# Mutating a minibinder against a MarR-family regulator

The target is a MarR-family DNA-binding transcriptional regulator from Pseudomonadota, or possibly one domain of it.

Target sequence: MTDQSTCTEDLNDLPEADERLARLVRLAARGFNRSLQMRLATQNVTFGQWIFFRILWQEDGLSQRELSDRAHLTEPTAHSALTKMEELGYIVRRNIEGNRRRQHAFLTERGWQLRGLLEPLAIEANEVAVEGLTKDEQINLKRSLAKMIRNLEQDEKDAVRRGIRVPPTKGMGV

Starting minibinder: MSPQELYERLSPEEKRELFAIIAEQDPVFRRNFPRFALRLAHDEGLSEEEAAAKMPEWQDRFLFLNVQKPYRAQLEAFLRR

Predicted structure:
Amino acid sequence: MTDQSTCTEDLNDLPEADERLARLVRLAARGFNRSLQMRLATQNVTFGQWIFFRILWQEDGLSQRELSDRAHLTEPTAHSALTKMEELGYIVRRNIEGNRRRQHAFLTERGWQLRGLLEPLAIEANEVAVEGLTKDEQINLKRSLAKMIRNLEQDEKDAVRRGIRVPPTKGMGV
Amino acid sequence: MSPQELYERLSPEEKRELFAIIAEQDPVFRRNFPRFALRLAHDEGLSEEEAAAKMPEWQDRFLFLNVQKPYRAQLEAFLRR
């Protein structure tokens, strides 16, 4: 009989039981990203563009600095991506607040329309990844990941307080 | 039937009522409409008075662009009224 009944009964039989959690998290993250990238490619949208779409759908009209900070990208990388998005007709950049020199990025109507096409693709990628997990397993996984994230954020704060050098964020956003 | 197709069955009055309901319930929607309108007013060079006259049109456009899965339940409940 195949062992397909529950995930909770399988842990000691899994080859992954010997892996550190950090390794498993990295492998899962890579898988999530690749699954989303495959789907976005059907709409000719890159992962980098998706990051900015996601931010702007939540809060349109952000400056380039605000976008780069939220995307965890350097400003030159964000500038290059935003310039390409403007060339493709996804955003426009405007200086609307009069006394400010910085431009703000606004979604075009095409950029807003793409939400209806792209968000379902992200949902599909997530649904594929969690197939076979119960709702309780998903909730518990989210709680565990959130606690690990907070622990690692605190570790970084503690390191900064002690004067330990913290590497800069890599150029791919989250 | 897509949310866009359901939306297009609404009268102009029903569309305005739905806009108000979603804006009350969803802070992301409420935050983003003024930014959408600001950009349109800027691009068309409109005064505040001219922009105010455009608001019903801009509300319709913004809601149409954003009727997606998160708002489908509100749209369906509204259609049953």
């Amino acid at each position: 009989m195949t062992d397909q009944s529950t995930c909770t009964e399988d842990l000691n039989d899994l080859p992954e039981a010997d892996e550190r959690l950090a390794r498993l998290v990295r492998l899962a993250a890579r898988g999530f990203n690749r699954s989303l990238q495959m789907r976005l490619a059907t709409q000719n949208v890159t992962f980098g563009q998706w990051i900015f779409f996601r931010i702007l759908w939540q809060e349109d009209g952000l400056s380039q600095r605000e976008l780069s900070d939220r995307a965890h990208l350097t400003e030159p990388t964000a500038h290059s991506a935003l310039t390409k998005m403007e060339e493709l007709g996804y955003i426009v950049r405007r200086n609307i607040e009069g006394n400010r020199r910085r431009q703000h990025a606004f979604l075009t109507e095409r950029g807003w329309q793409l939400r209806g096409l792209l968000e379902p693709l992200a949902i599909e990628a997530n649904e594929v990844a969690v197939e076979g997990l119960t709702k309780d397993e998903q909730i518990n996984l989210k709680r565990s990941l959130a606690k690990m994230i907070r622990n690692l954020e605190q570790d970084e704060k503690d390191a900064v307080r002690r004067g330990i050098r913290v590497p800069p964020t890599k150029g791919m956003g989250v | 039937m897509s949310p866009q197709e359901l939306y297009e069955r609404l009268s102009p009055e029903e569309k305005r009522e739905l806009f108000a309901i979603i804006a009350e319930q969803d802070p992301v929607f409420r935050r983003n409409f003024p930014r959408f309108a600001l950009r349109l007013a800027h691009d068309e060079g409109l005064s505040e008075e001219e922009a105010a006259a455009k608001m019903p049109e801009w509300q319709d456009r913004f809601l149409f662009l954003n009727v997606q899965k998160p708002y489908r339940a509100q749209l369906e409940a509204f259609l049953r009224r």

The structures and binding effects described here, however plausible, are predictions and not measurements.

## Helix 3 and the target's strands

The first variant combines S2D and H42Y, and its predicted interface is likely better than that of the starting design. In binder helix 3, H42 rests against target R94 and I96; the larger tyrosine keeps both and also reaches N95. Binder position 2 has no stable contact either way, so H42Y is the likelier contributor, though it is not tested alone. This variant becomes the incumbent, the design on which further mutations are made.

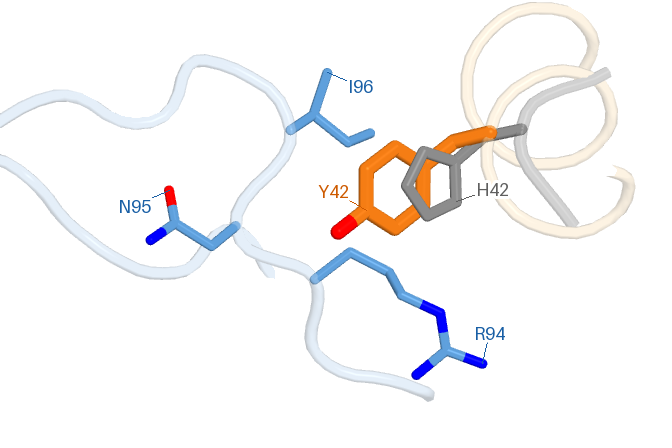
H42Y beside target R94, N95 and I96, with the old side chain in gray, the new one in orange and target residues in blue. Here and below, any dashes link polar atoms that lie close in one sampled model; the discussion ignores those that don't recur across predictions.

With Y42F and E76R, the binder is expected to bind less tightly. Phenylalanine still meets target R94 and I96 but gives up N95, while binder position 76 makes no lasting contact. The tyrosine hydroxyl may suit this partly polar patch, although the charge reversal at 76 could also matter. The incumbent stays.

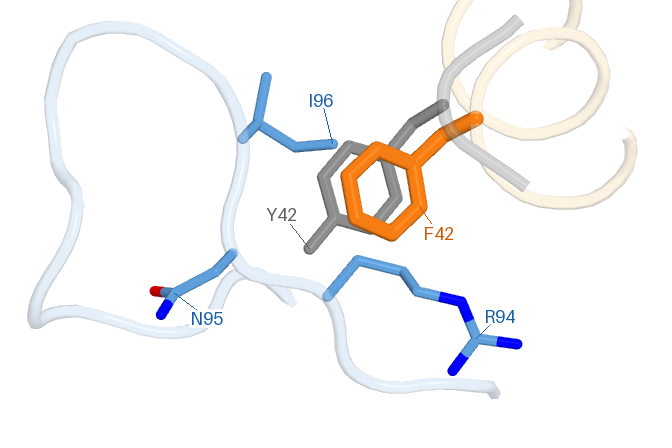
Y42F beside target R94, N95 and I96.

For R39G with R72Q, the computed change in binding is a large decrease. Binder R39 lies across target V92 and F106 in the incumbent, whereas R72 has no regular partner. The variant cannot be placed reliably and is dropped. Glycine plausibly costs both the packing of arginine's long stem and some stability in helix 3.

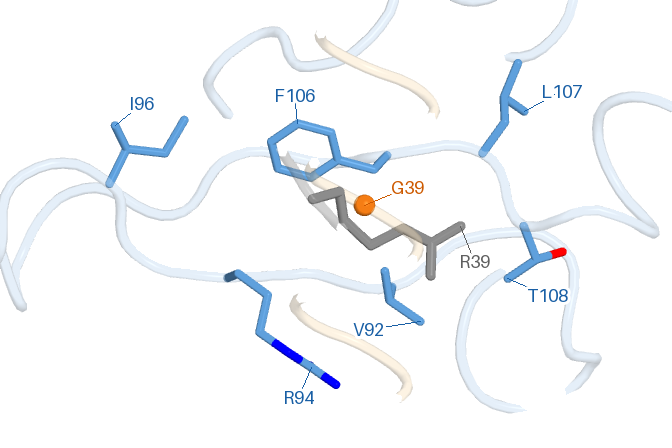
R39G with nearby target residues, including V92, F106, L107 and T108.

## Around target W112 and E109

Together, F36I and E76A are predicted to be strongly unfavorable for binding. The incumbent's F36 leans on target W112, and its E76 has no persistent contact. No dependable pose emerges for the variant, but a shorter, branched isoleucine may be a poor substitute for a ring against tryptophan. Neither mutation is kept.

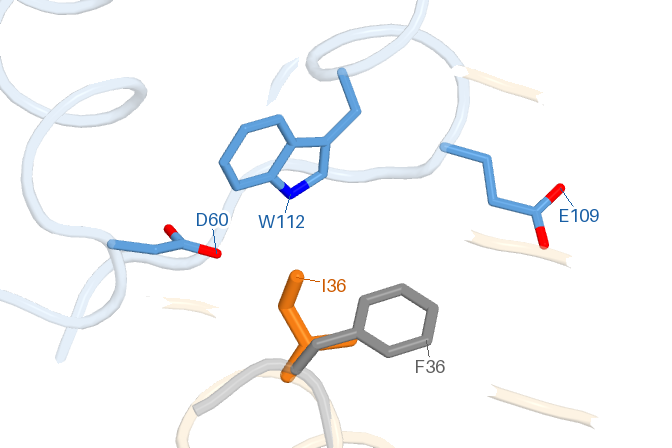
F36I near target D60, E109 and W112.

For the variant with N32H and R61E, modelled binding deteriorates sharply. In the incumbent, N32 hydrogen-bonds to the target backbone at W57 and D60 and touches W112, while binder R61 forms a salt bridge with target E109. Histidine may not fit that bonding geometry, and glutamate would face a like charge. The variant's placement is uncertain, the two effects cannot be separated, and the incumbent stands.

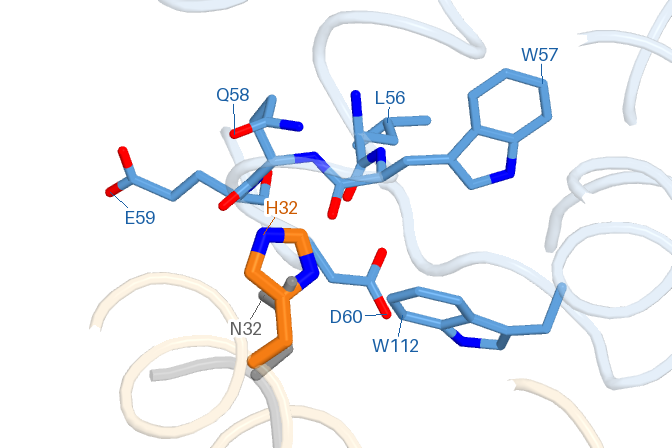
N32H, laid onto the earlier design's pose, with target L56 through D60 and W112.

## Helices 3 and 4 and the loop beyond

With D43E and K69Y, the predicted interface is likely better than the incumbent's. Binder K69, in a loop, has no stable partner, but tyrosine there lies against R115, E119 and I123 on a target helix. Meanwhile, binder D43's salt bridge to target R94 gives way to glancing contacts between E43 and target V92 and R94, which suggests that the new ring supplies the gain.

Elsewhere, binder Q4 gains a hydrogen bond to target Q113, and binder L38 and R61 settle against target F106 and E109, respectively. Binder Y42 lets go of target N95 and I96, so those contacts appear dispensable. Both mutations carry forward.

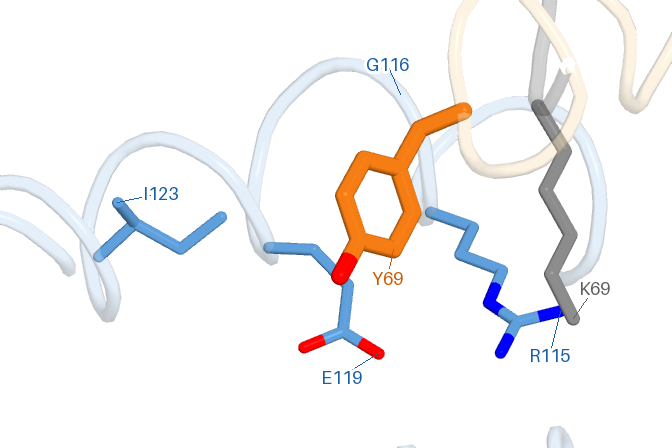
K69Y beside target R115, G116, E119 and I123.

With R39Y and L65F, the binder is expected to bind much less tightly. Y39 retains target V92 and F106 and adds T108, but lacks arginine's hydrogen bond to the L107 backbone. In binder helix 4, F65 keeps target E109 and Q113 but loses W112. Binder Q4's hydrogen bond and R61's packing also disappear. Rigid rings may fit these sites poorly, and both are discarded.

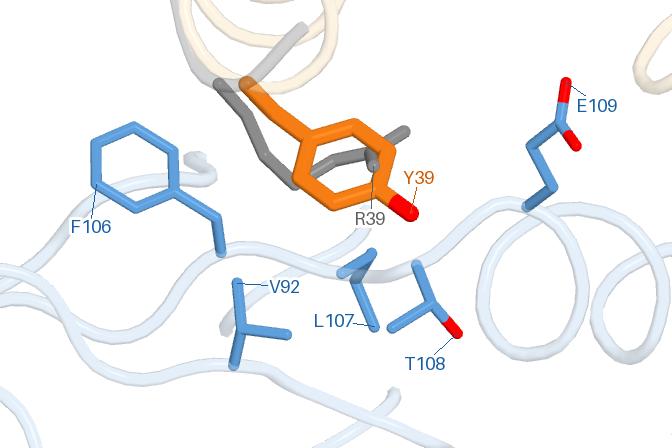
R39Y among target V92 and F106 through E109.

Pairing L40F with R61Q gives a large decrease in predicted binding. Binder position 40 gains a contact with target E109, while Q61 offers that glutamate a hydrogen bond in place of arginine's salt bridge and packing. Binder L38 also leaves target F106. A neutral amide and an added ring seem not to replace the charge pair, so the incumbent remains.

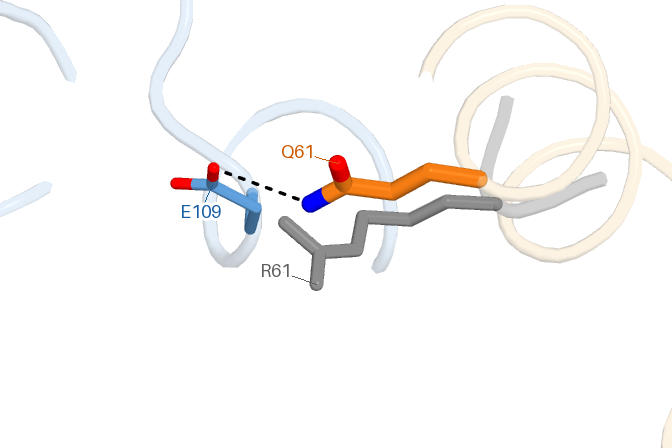
R61Q beside target E109.

The combination of Q4A and N66Q is predicted to be favorable for binding. Alanine removes the binder's hydrogen bond to target Q113, and Q66 touches target W112 as N66 does. Binder Y69 gains target G116 and P120, while binder R61, L65 and Q68 lose their packing against target E109, W112 and G116, respectively. These mixed changes do not clearly explain the gain. The variant becomes the incumbent.

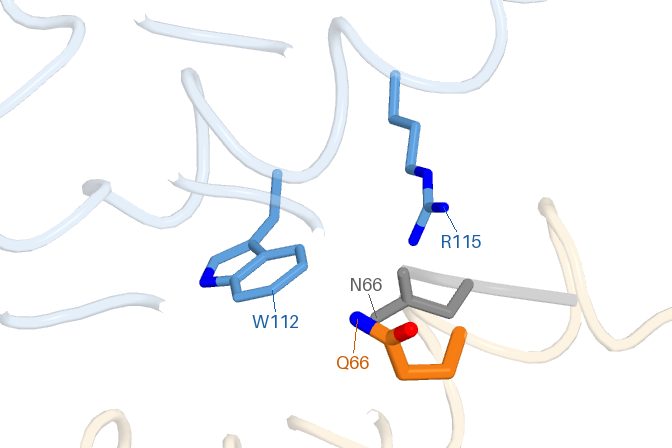
N66Q near target W112 and R115.

For the L65F and P70A variant, computed binding deteriorates markedly. Both positions keep their target partners: E109 and Q113 for residue 65, and R115 for residue 70. Binder R31 gains a salt bridge to target E59, but binder R35 loses target F106 and binder Y69 loses target R115. Extra bulk or a looser loop may be responsible. L65F has now featured in two large setbacks, though never alone, and the incumbent stays.

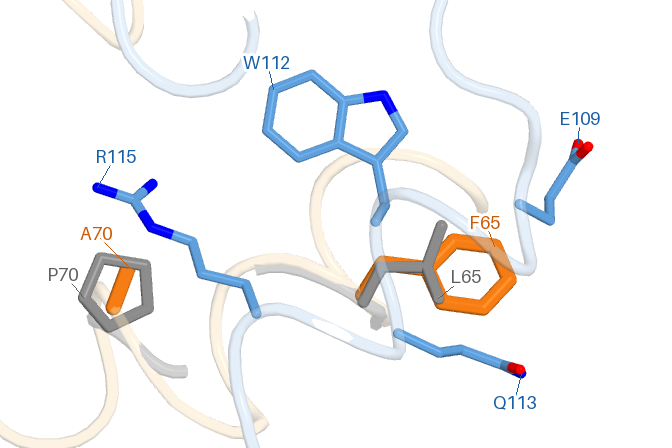
L65F and P70A with target E109, W112, Q113 and R115.

## The target's W57 to D60 segment

With N32D and Y69L, the modelled interface is likely far worse than the incumbent's, and no trustworthy pose is found. Aspartate lacks the amide hydrogen-bond donor that binder N32 can offer the target backbone at W57 and D60, and it brings negative charge to an acidic loop. Leucine, for its part, may cover less of the target helix than binder Y69. Both mutations are dropped.

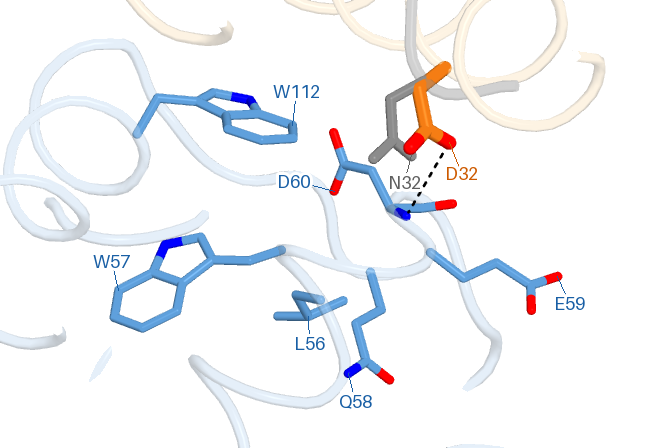
N32D beside target L56 through D60 and W112.

With R31Y and N32Y, the binder is expected to hold the target far less tightly. The incumbent's R31 hydrogen-bonds to the backbone of target Q58 and rests on E59, next to the backbone bonds made by binder N32. Two bulky rings could crowd this close approach, though the variant's position is too uncertain to show it. The incumbent is unchanged.

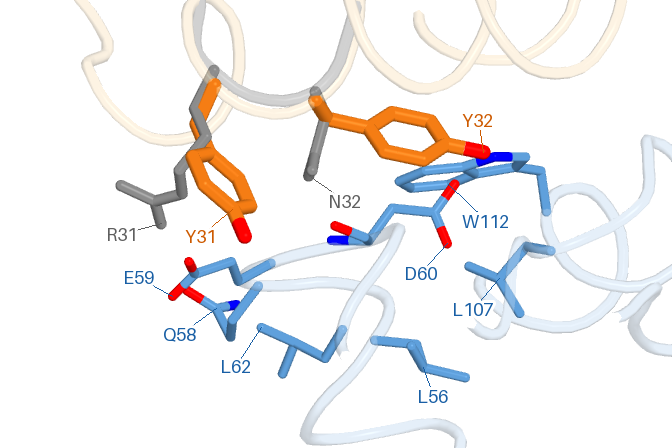
N32Y and R31Y, laid onto the earlier design's pose, with target residues including Q58, E59, D60 and W112.

For R31K with F62Y, there is essentially no predicted change in binding. K31 stays against target E59 and forms a salt bridge with it, but loses the Q58 backbone bond, and binder R35 gives up its own bridge to E59. Binder Y62 no longer holds target W112 as F62 does. One basic residue apparently stands in for another, and the lost ring contact seems tolerable here. The incumbent is retained.

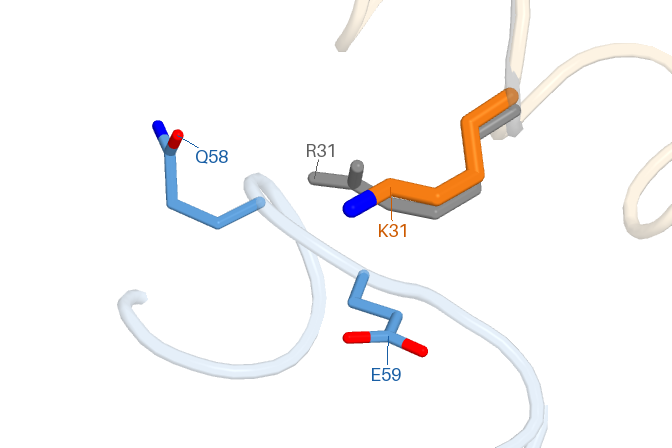
R31K beside target Q58 and E59.

## Helix 4, helix 2 and the interface flanks

R61Y with L65T is computed to be strongly unfavorable for binding. Tyrosine cannot reproduce binder R61's salt bridge to target E109. Threonine offers less nonpolar surface than binder L65 presents to target E109 and Q113, and it suits a helix less well. Either could explain the result, but there is no reliable pose to inspect. The pair is set aside.

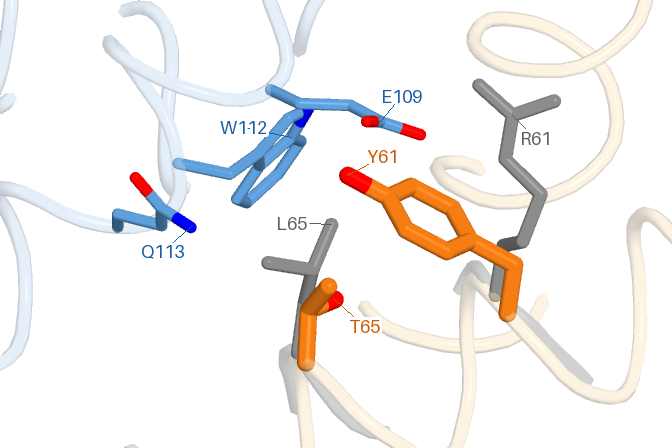
L65T and R61Y, laid onto the earlier design's pose, with target E109, W112 and Q113.

For the P12E and Q25E variant, predicted binding persists about unchanged. Both positions lie in binder helix 2 and make no lasting target contact before or after mutation, so the added charges presumably have little to act on. Neither is adopted.

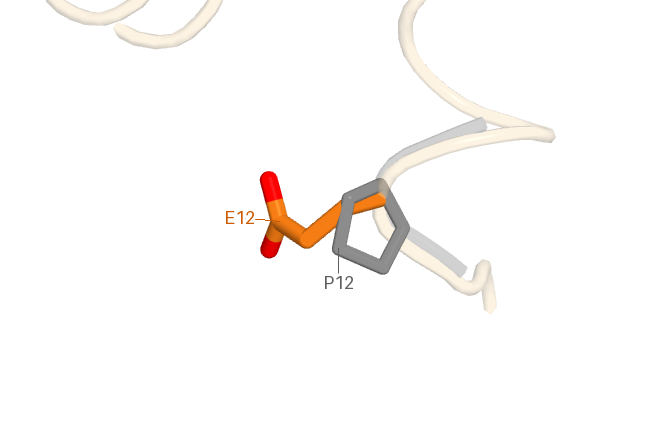
P12E, with no target residue close enough to be drawn.

With R61E and Y69F, the computed interface is likely far worse than the incumbent's, and the binding geometry is unresolved. Phenylalanine preserves the ring that binder Y69 lays on target R115, G116, E119 and P120, whereas E61 turns attraction to target E109 into probable repulsion. The charge reversal is the stronger suspect, though the missing hydroxyl may contribute. The incumbent holds.

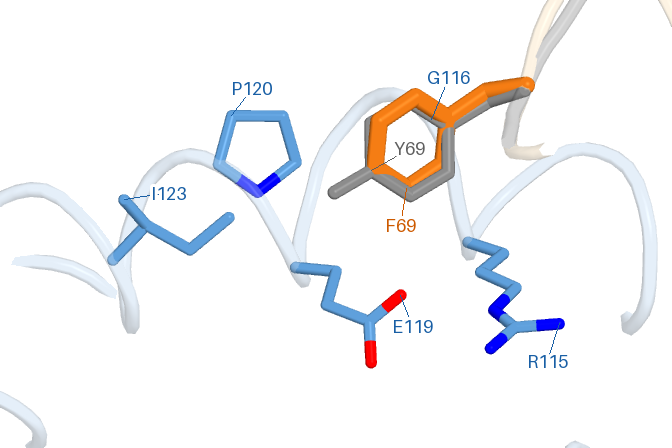
Y69F, laid onto the earlier design's pose, with target R115, G116, E119, P120 and I123.

With R35Y and Q66Y, the binder is expected to bind much more weakly. Y35 keeps target D60 and F106 and adds G61, but loses arginine's packing and salt bridge with E59 and its hydrogen bond to the D60 backbone. Binder Y66 still meets target W112, which binder L65 regains, while binder P70 leaves target R115. The lost polar bonds are a plausible cause, as is crowding at 66. Neither mutation is kept.

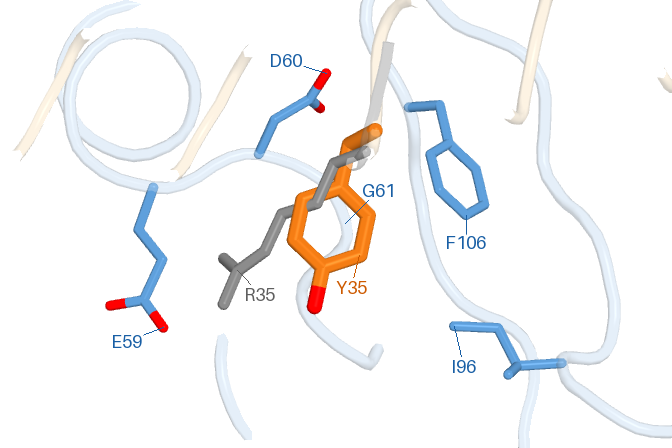
R35Y with target E59, D60, G61, I96 and F106.

## The whole interface

The best design carries S2D, Q4A, H42Y, D43E, N66Q and K69Y. It is predicted to bind far better than the starting minibinder, and its interface is modelled with confidence.

Final sequence: MDPAELYERLSPEEKRELFAIIAEQDPVFRRNFPRFALRLAYEEGLSEEEAAAKMPEWQDRFLFLQVQYPYRAQLEAFLRR

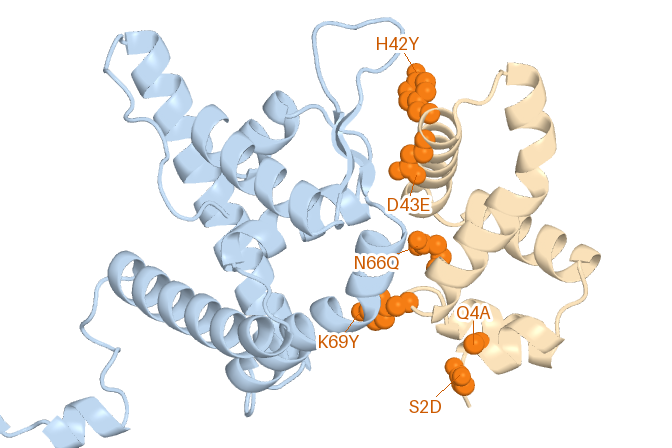
The final complex, with the target in pale blue, the binder in pale orange and side chains that differ from the start as orange spheres.

Because the mutations come in pairs, preferences at single positions remain inferences. On binder helix 3, the predictions favor a small, neutral amide at 32 to bond with the target backbone at W57 and D60. They favor arginine at 35 for the target's acidic loop, an aromatic ring at 36 against target W112, and arginine at 39 to cross target V92 and F106 and reach the L107 backbone. Tyrosine suits binder position 42, beside target R94.

On binder helix 4 and the following loop, they favor a positive charge at 61 opposite target E109, leucine at 65 against target E109 and Q113, and glutamine at 66 by target W112. Tyrosine at 69, followed by proline, covers the target helix from R115 to P120.

The changes to avoid are those found in the large predicted losses: bulk or negative charge at binder position 32, removal of the arginines at 35, 39 or 61, loss of the rings at 36 or 69, and phenylalanine or threonine at 65. R31K with F62Y appears tolerated, as do glutamates at 12 and 25. Overall, the predictions favor adding aromatic surface at the ends of the interface while preserving the backbone hydrogen bonds and charge pairs at its center.